# Editing a nanobody against an SD-repeat protein B domain

A tyrosine on one of the target's loops offers a binder both an aromatic face and a hydroxyl group. Elsewhere, the site mixes hydrophobic, small and charged residues along several strands. The target is an SD-repeat containing protein B domain-containing protein from the FCB group of bacteria, possibly a single domain of it.

Target sequence: MNSGPSFGGTASIDGGVSVDASPWPGLAGWCVELSGPVSATAVTDASGAYLFFGLPAGTYTVCETVQPGWHQTFPTSGPTCATGFGWTTTLLEGRGNSYIDFWNLTP

Starting nanobody: EVQLVESGGGVVQPGGSLRLSCAASGSTISGYSLAWYRQAPGKQRELVALIIRSGISSSADSVKGRFTISRVNAKDTVYLQMNSLRPEDTALYYCYMSSFLRGELSEYWGQGTLVTVSS

Backbone model:
Amino acid sequence: MNSGPSFGGTASIDGGVSVDASPWPGLAGWCVELSGPVSATAVTDASGAYLFFGLPAGTYTVCETVQPGWHQTFPTSGPTCATGFGWTTTLLEGRGNSYIDFWNLTP
Amino acid sequence: EVQLVESGGGVVQPGGSLRLSCAASGSTISGYSLAWYRQAPGKQRELVALIIRSGISSSADSVKGRFTISRVNAKDTVYLQMNSLRPEDTALYYCYMSSFLRGELSEYWGQGTLVTVSS
């Protein structure tokens, strides 16, 4: 769930949580956690999308919470999260960092 | 060459409305997040509104309830509907399009369109 409209900055992060198989359908209801200059949690929408709006510049770590019965297949390296790997990304003022994505499979 | 061209700016009285358009050429917008930024004289550029690939949008508190961002992917165009305009909304408004696919940033800025709110 987004924590509100702004954290006092001009940057943003968005991306998607998806099944790692064509046509890459989105996974709704997955948690994505942001840490860095500010911390926040978002929950993916019906299309598997999430958004953190109005972030200050700085370096962030983005993690997904992999749901039971699933395993993460992307990213394959990066910071270790509670479940799987995440992303480290550096935001500059006035930048939108889209496609911070996570892919998952279920046996 | 990818280009973003804004239009729709002008002079309007307080309480009035304007609709800004941003047309993309050289690329489709469907794979991008799109935003409107503004910069008033002597102030830092600020994020006004953002619409992501799925159509979810958010806007700054200062314009919430008054400005609405929308996108029409078939026309490669993003819009900003500006209602109940105030003098403090006077600024140069910029369109911005970005993608950070697999850690690779692609970003494009428009040239800006001027909005002046004065009596």
């Amino acid at each position: 769930m987004n924590s509100g409209p702004s954290f006092g900055g001009t940057a943003s992060i968005d991306g998607g949580v998806s099944v790692d198989a064509s046509p890459w359908p989105g996974l709704a209801g997955w948690c994505v956690e942001l840490s860095g200059p500010v911390s926040a949690t978002a929950v993916t929408d019906a299309s598997g999308a999430y958004l953190f709006f109005g972030l200050p510049a700085g370096t962030y770590t983005v993690c997904e919470t992999v749901q039971p019965g699933w395993h993460q297949t992307f990213p394959t390296s990066g910071p270790t999260c509670a479940t799987g790997f995440g992303w480290t990304t550096t935001l500059l003022e006035g930048r939108g960092n889209s496609y911070i994505d996570f892919w998952n499979l279920t046996p | 060459e990818v280009q973003l061209v804004e239009s729709g700016g002008g002079v309007v009285q307080p309480g009035g409305s304007l609709r800004l358009s941003c047309a993309a050429s050289g690329s489709t917008i469907s794979g991008y997040s799109l935003a409107w930024y503004r910069q008033a004289p002597g102030k830092q550029r600020e994020l006004v509104a953002l619409i992501i690939r799925s159509g979810i949008s958010s806007s700054a508190d200062s314009v919430k309830g008054r400005f609405t961002i929308s996108r029409v992917n078939a026309k490669d165009t993003v819009y900003l509907q500006m209602n109940s305009l105030r003098p403090e909304d006077t600024a140069l408004y910029y369109c911005y399009m970005s993608s950070f696919l697999r850690g690779e940033l692609s970003e494009y800025w428009g040239q800006g369109t001027l909005v002046t709110v004065s009596s």

Every structure and binding effect described here is a computed prediction, not a measurement. Numbering runs sequentially along each chain rather than following an antibody scheme. Each variant carries one edit to the nanobody and is compared with the parent, the best design so far.

## 1. I52L

What happens when I52, in CDR2, becomes leucine?

Result: Predicted affinity falls. The isoleucine packs against target D14 and L51, whereas the leucine variant has no reliable pose. The two side chains share size and hydrophobicity, so the position of the branch probably matters here.

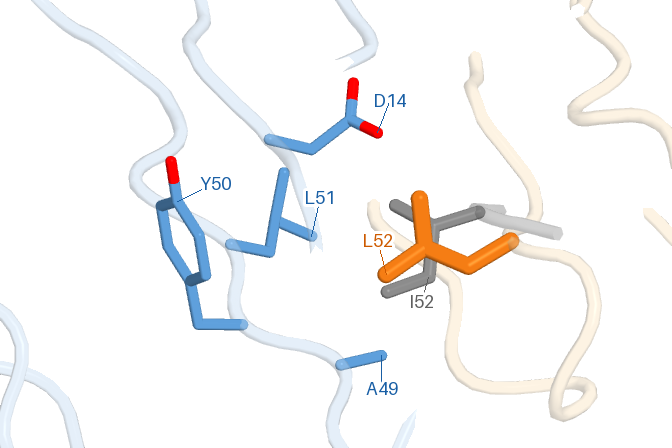
I52L near target D14 and L51, with the old side chain gray, the new one orange and target residues blue. These views use one predicted model apiece and draw its polar contacts as dashes; some don't hold up in repeat predictions, and the text doesn't count them.

## 2. F100H

How does histidine compare with F100 in CDR3?

Result: The modelled interface is about as good. Phenylalanine packs on target S98 and I100, with a backbone hydrogen bond to S98. Histidine instead lies against target W87 and Y99 and bonds to the Y99 backbone. Binder R102 gains a salt bridge to target D20, while binder S99 leaves target Y99. The exchanges seem to cancel, and the parent stays.

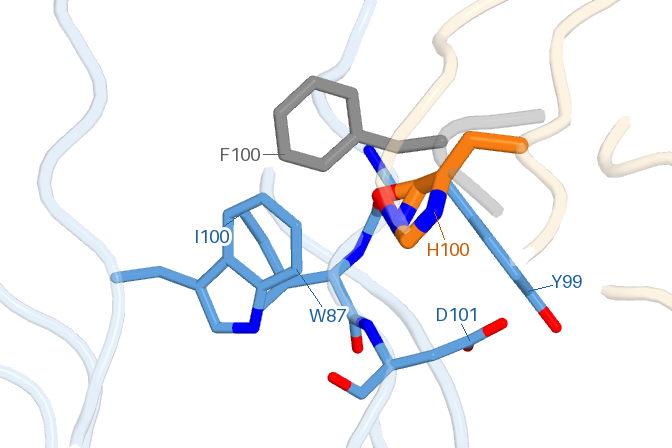
F100H near target W87, Y99 and I100, with the old binder laid onto the new pose.

## 3. L50D

What does aspartate do in place of L50 in CDR2?

Result: The variant is inferior by the score. Leucine rests on target L51 and F53, and with aspartate the binding mode becomes uncertain. Covering a hydrophobic patch with a carboxylate likely costs hydration and returns little.

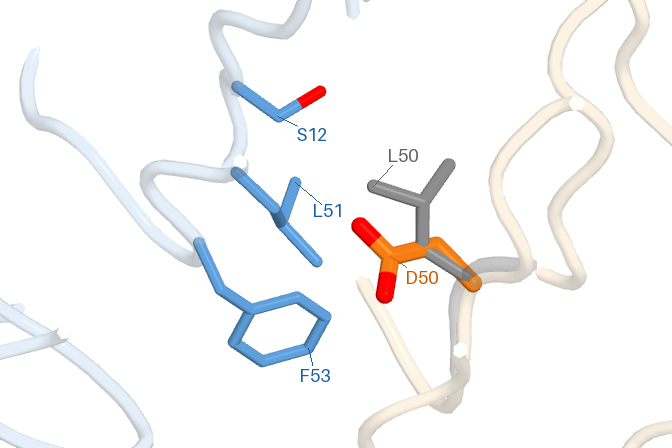
L50D near target L51 and F53, with the variant laid onto the earlier pose.

## 4. E107A

What follows from shortening E107, in CDR3, to alanine?

Result: The modelled interface deteriorates. Glutamate packs along target R95 and forms a salt bridge with it. Alanine lacks both the reach and the charge, and the variant finds no dependable pose, possibly because nothing makes up for that loss.

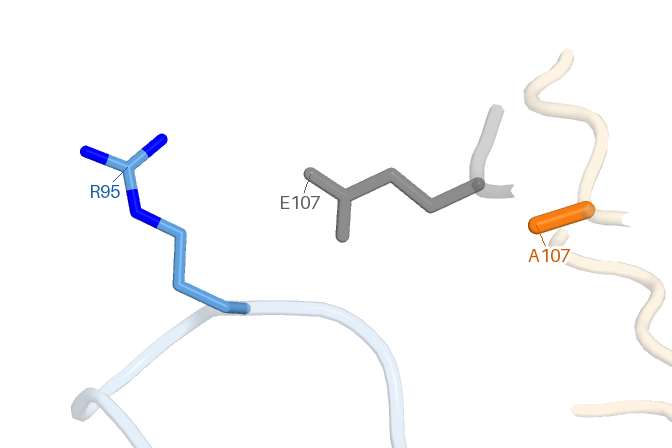
E107A beside target R95.

## 5. E107P

And if E107 becomes proline?

Result: Predicted affinity hardly moves. Proline gives up target R95 and makes no lasting contact, and packing on target Y99 and I100 thins. However, framework Y37 gains a hydrogen bond to the target G96 backbone, and framework R45 packs on target G94 and bonds to its backbone. These gains may offset the missing salt bridge. The parent keeps E107.

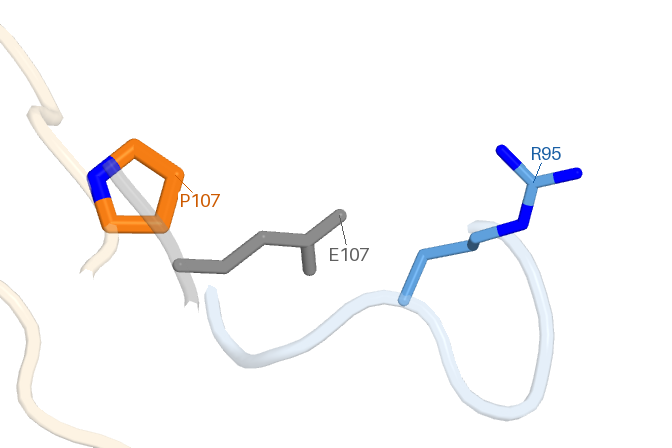
E107P beside target R95.

## 6. L50E

How does glutamate fare at position 50?

Result: Predicted affinity drops. Leucine's packing on target L51 and F53 gives way to an unsettled pose. Glutamate reaches farther than aspartate, yet both lose ground, suggesting that this patch prefers hydrocarbon to negative charge.

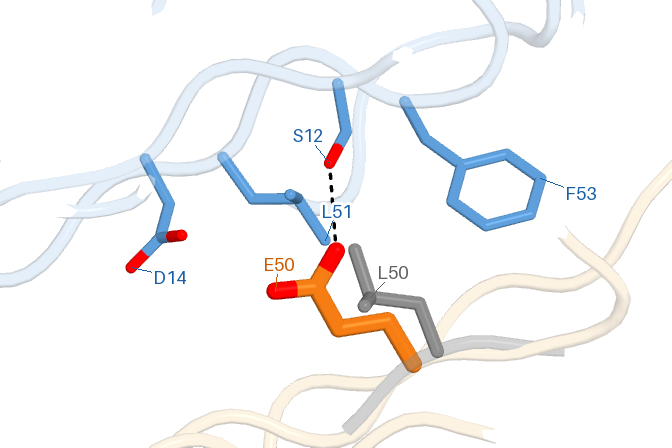
L50E near target S12, D14, L51 and F53.

## 7. F100E

What is the effect of glutamate in place of F100?

Result: By the score, this variant is inferior. The parent's contacts with target S98 and I100 have no trustworthy pose to be compared with. Since histidine is tolerated, glutamate's charge is a likelier cause than polarity alone.

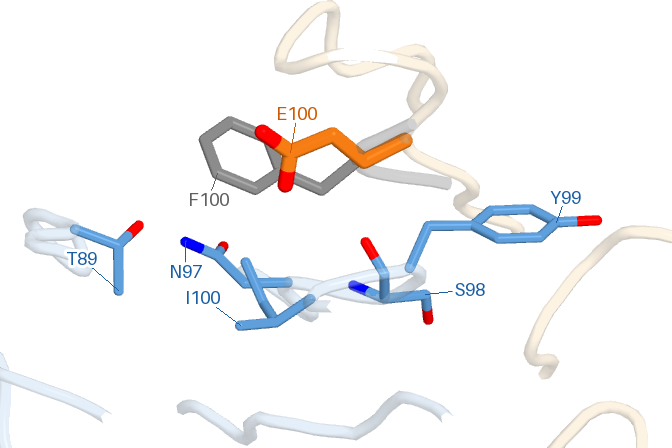
F100E near target N97, S98, Y99 and I100, with the variant laid onto the earlier pose.

## 8. S54I

What changes when S54, in CDR2, becomes isoleucine?

Result: The modelled interface worsens. Serine hydrogen-bonds to target D45, while the isoleucine variant cannot be placed with confidence. A bulky, nonpolar side chain may suit this polar spot poorly.

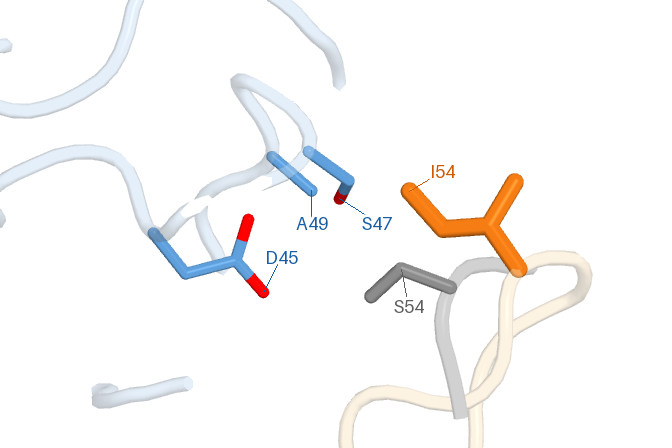
S54I near target D45, S47 and A49.

## 9. S59D

How does the design respond to aspartate at S59 in CDR2?

Result: It is level with the parent by the score. Both residues only graze target F53, so the charge can probably stay in water. Binder S99 and R102 lose their packing on target Y99 and W103, respectively, at little apparent cost. The edit is not kept.

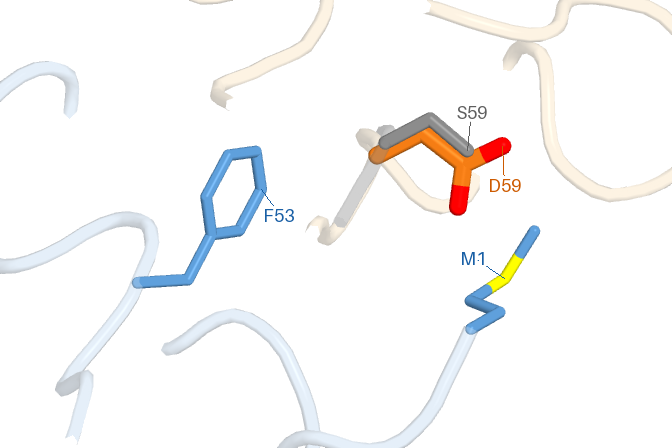
S59D near target M1 and F53.

## 10. I52F

What does phenylalanine do at position 52?

Result: Predicted affinity falls sharply. Where isoleucine fits against target D14 and L51, the ring yields no credible pose. Together with the leucine variant, this suggests a space that is selective for shape and has little spare room.

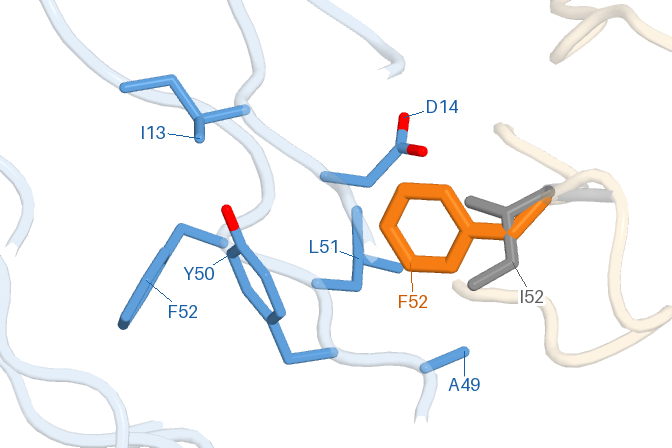
I52F near target D14, A49, Y50 and L51, with the variant laid onto the earlier pose.

## 11. S98F

What happens when the binder's S98, in CDR3, becomes phenylalanine?

Result: The modelled interface improves greatly. Serine's hydrogen bond to the target G96 backbone is traded for ring packing on that glycine. Having no side chain, glycine leaves a flat surface that an aromatic ring can cover, which plausibly explains the gain. Binder I56 also gains packing on target A49 and L51, and binder F100 a backbone hydrogen bond to target S98, while binder R102 leaves target W103. S98F is carried forward.

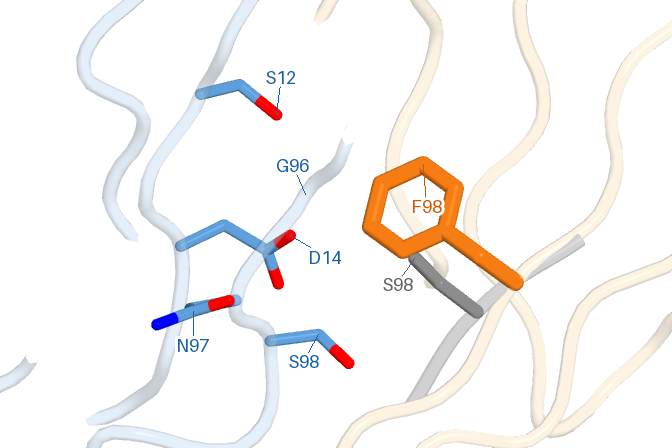
S98F near target G96, N97 and S98.

## 12. I56L

How does leucine compare with I56 in CDR2?

Result: Predicted affinity rises steeply. Isoleucine packs on target D45, A49, Y50 and L51, and leucine keeps all but the aspartate. Its shape may fit the nonpolar surface better while sparing a charged group, though so small a change in contacts does not fully explain so large a gain. The parent now carries S98F and I56L.

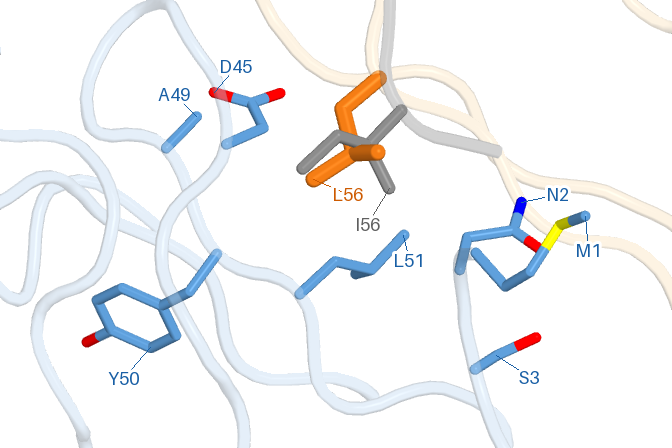
I56L near target D45, A49, Y50 and L51.

## 13. L101I

What follows from exchanging L101, in CDR3, for isoleucine?

Result: The variant proves inferior by the score. Both side chains pack on target Y99, so the contacts leave the difference unexplained. Branching nearer the backbone might alter the fit against the ring.

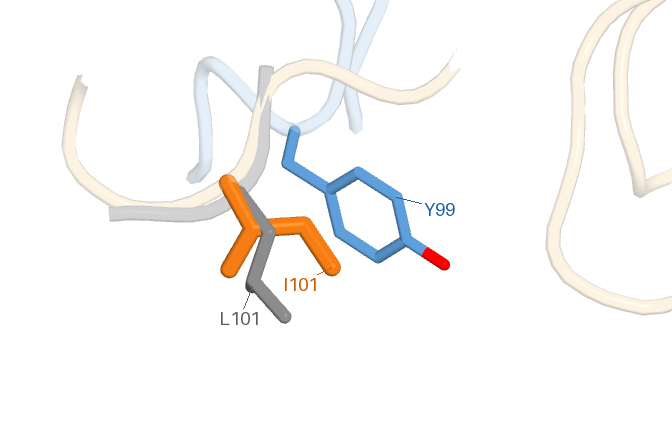
L101I beside target Y99.

## 14. E107A

How does E107A fare on the current parent?

Result: The modelled interface deteriorates again. Glutamate's packing and salt bridge with target R95 disappear, and alanine makes no persistent contact. Unlike the earlier proline variant, this one gains nothing elsewhere, which may be why the loss shows.

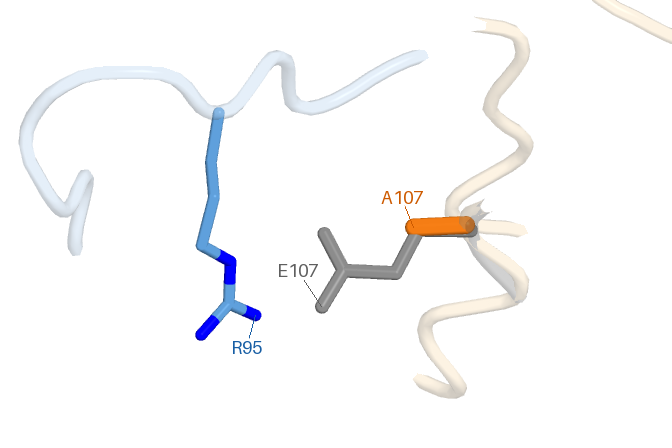
E107A beside target R95.

## 15. L101G

What if L101 becomes glycine?

Result: Predicted affinity declines. Leucine packs on target Y99, whereas glycine merely brushes target S98 and Y99 and may loosen the loop. With isoleucine also behind, leucine's particular shape and reach appear to suit the tyrosine.

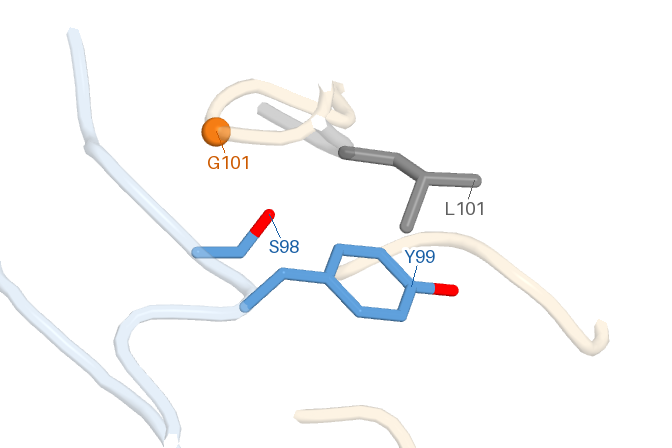
L101G near target S98 and Y99.

## 16. S57N

What does asparagine do at S57 in CDR2?

Result: The modelled interface is essentially unchanged. Serine skims target N2 and L51, and asparagine adds only glancing contact with target M1 and S3. The position seems too peripheral for this edit to matter, and serine stays.

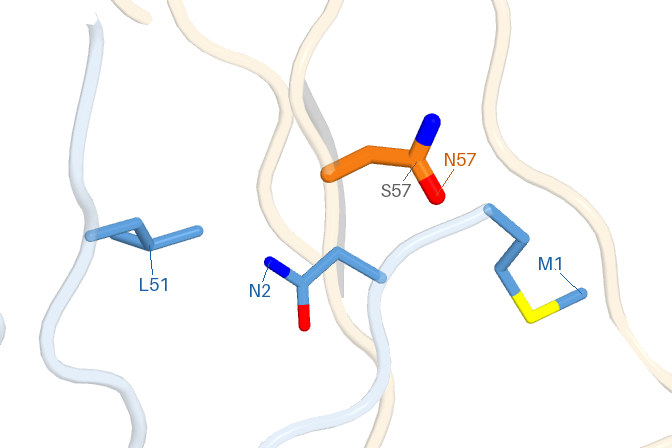
S57N near target M1, N2 and L51.

## 17. S54P

How does proline fare at position 54?

Result: By the score, the variant is far inferior. In this parent, serine only lightly touches target D45, S47 and A49, yet proline leaves the pose in doubt. Lost contacts hardly account for that. Proline and isoleucine both restrict the backbone, so this CDR2 turn may need a small, accommodating residue.

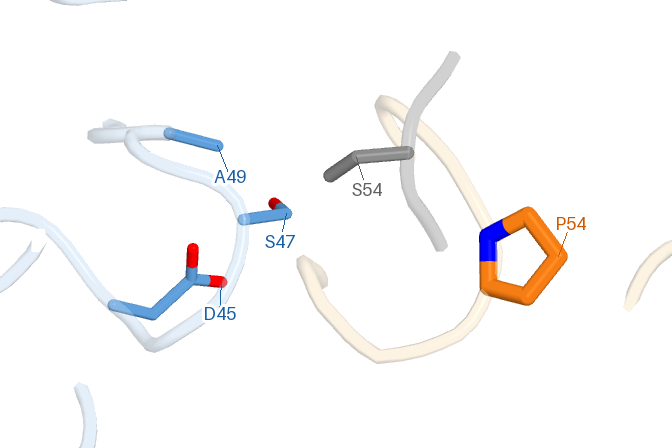
S54P near target D45, S47 and A49, with the variant laid onto the earlier pose.

## 18. Y96D

What is the effect of aspartate in place of Y96 in CDR3?

Result: The modelled interface deteriorates badly. Tyrosine packs on target R95, but aspartate holds no stable contact despite its complementary charge, perhaps because it is too short. Framework Y37 gains a hydrogen bond to the target G94 backbone but stops packing on target T10, and binder S33 loses its bond to target D14. The ring may therefore help seat the wider interface.

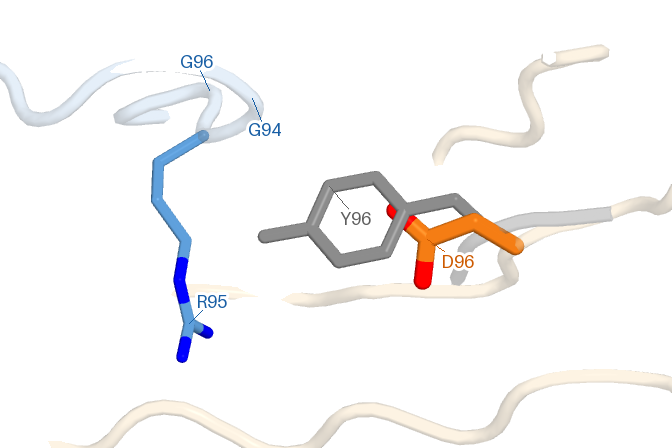
Y96D near target G94, R95 and G96.

## 19. F100N

What happens when F100 becomes asparagine?

Result: Predicted affinity rises. Like phenylalanine in this parent, asparagine packs on target N97 and S98 and bonds to S98 through its own backbone. It adds hydrogen bonds to both side chains and to the S98 backbone. Binder Y96 also bonds to the target G96 backbone, and binder F98 gains packing on target N97. A compact, neutral amide seems to match this polar stretch better than a ring or a carboxylate, although histidine and glutamate were tried on an earlier parent. F100N is kept.

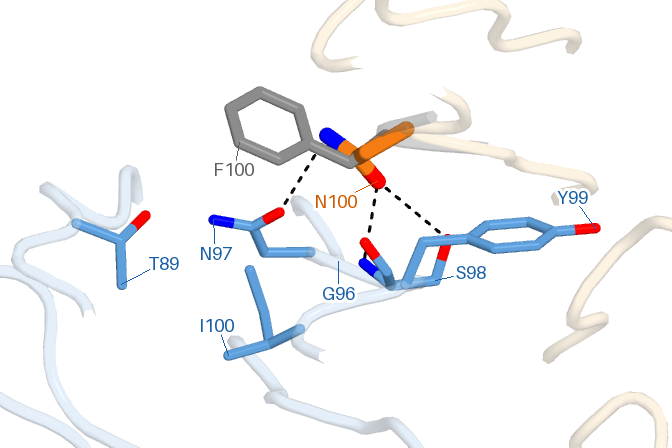
F100N near target G96, N97, S98 and Y99.

## The best design

The best design combines I56L, S98F and F100N. It is far superior to the start by the score, and its interface is predicted with confidence.

Final sequence: EVQLVESGGGVVQPGGSLRLSCAASGSTISGYSLAWYRQAPGKQRELVALIIRSGLSSSADSVKGRFTISRVNAKDTVYLQMNSLRPEDTALYYCYMFSNLRGELSEYWGQGTLVTVSS

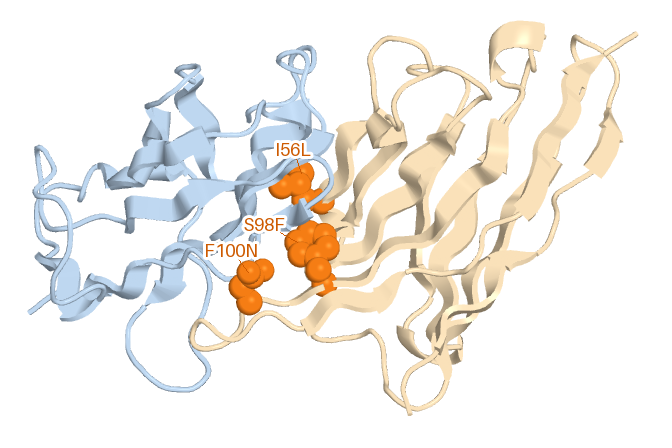
The final complex, with the target pale blue, the binder pale orange and side chains that differ from the start as orange spheres.

## What this target wants

On the CDR2 side, the predictions favor well-fitted aliphatic residues around target L51: leucine at binder position 50, which also meets F53, isoleucine at 52 and leucine at 56. Shape matters, since the same isoleucine-to-leucine edit helps at 56 and hurts at 52.

In CDR3, they favor tyrosine at 96 and glutamate at 107 against target R95, an aromatic ring at 98 over target G96, a neutral amide at 100 for target N97 and S98, and leucine at 101 against target Y99. Binder G31, S33, Y37, L47, R53 and S58 also make contacts, but no variant tests them.

The predictions disfavor acidic residues at 50, 96 and 100, extra bulk at 52, isoleucine or proline for the serine at 54, isoleucine or glycine at 101, and an uncompensated loss of the salt bridge at 107. Peripheral positions 57 and 59 accept the polar edits tried, with no clear benefit.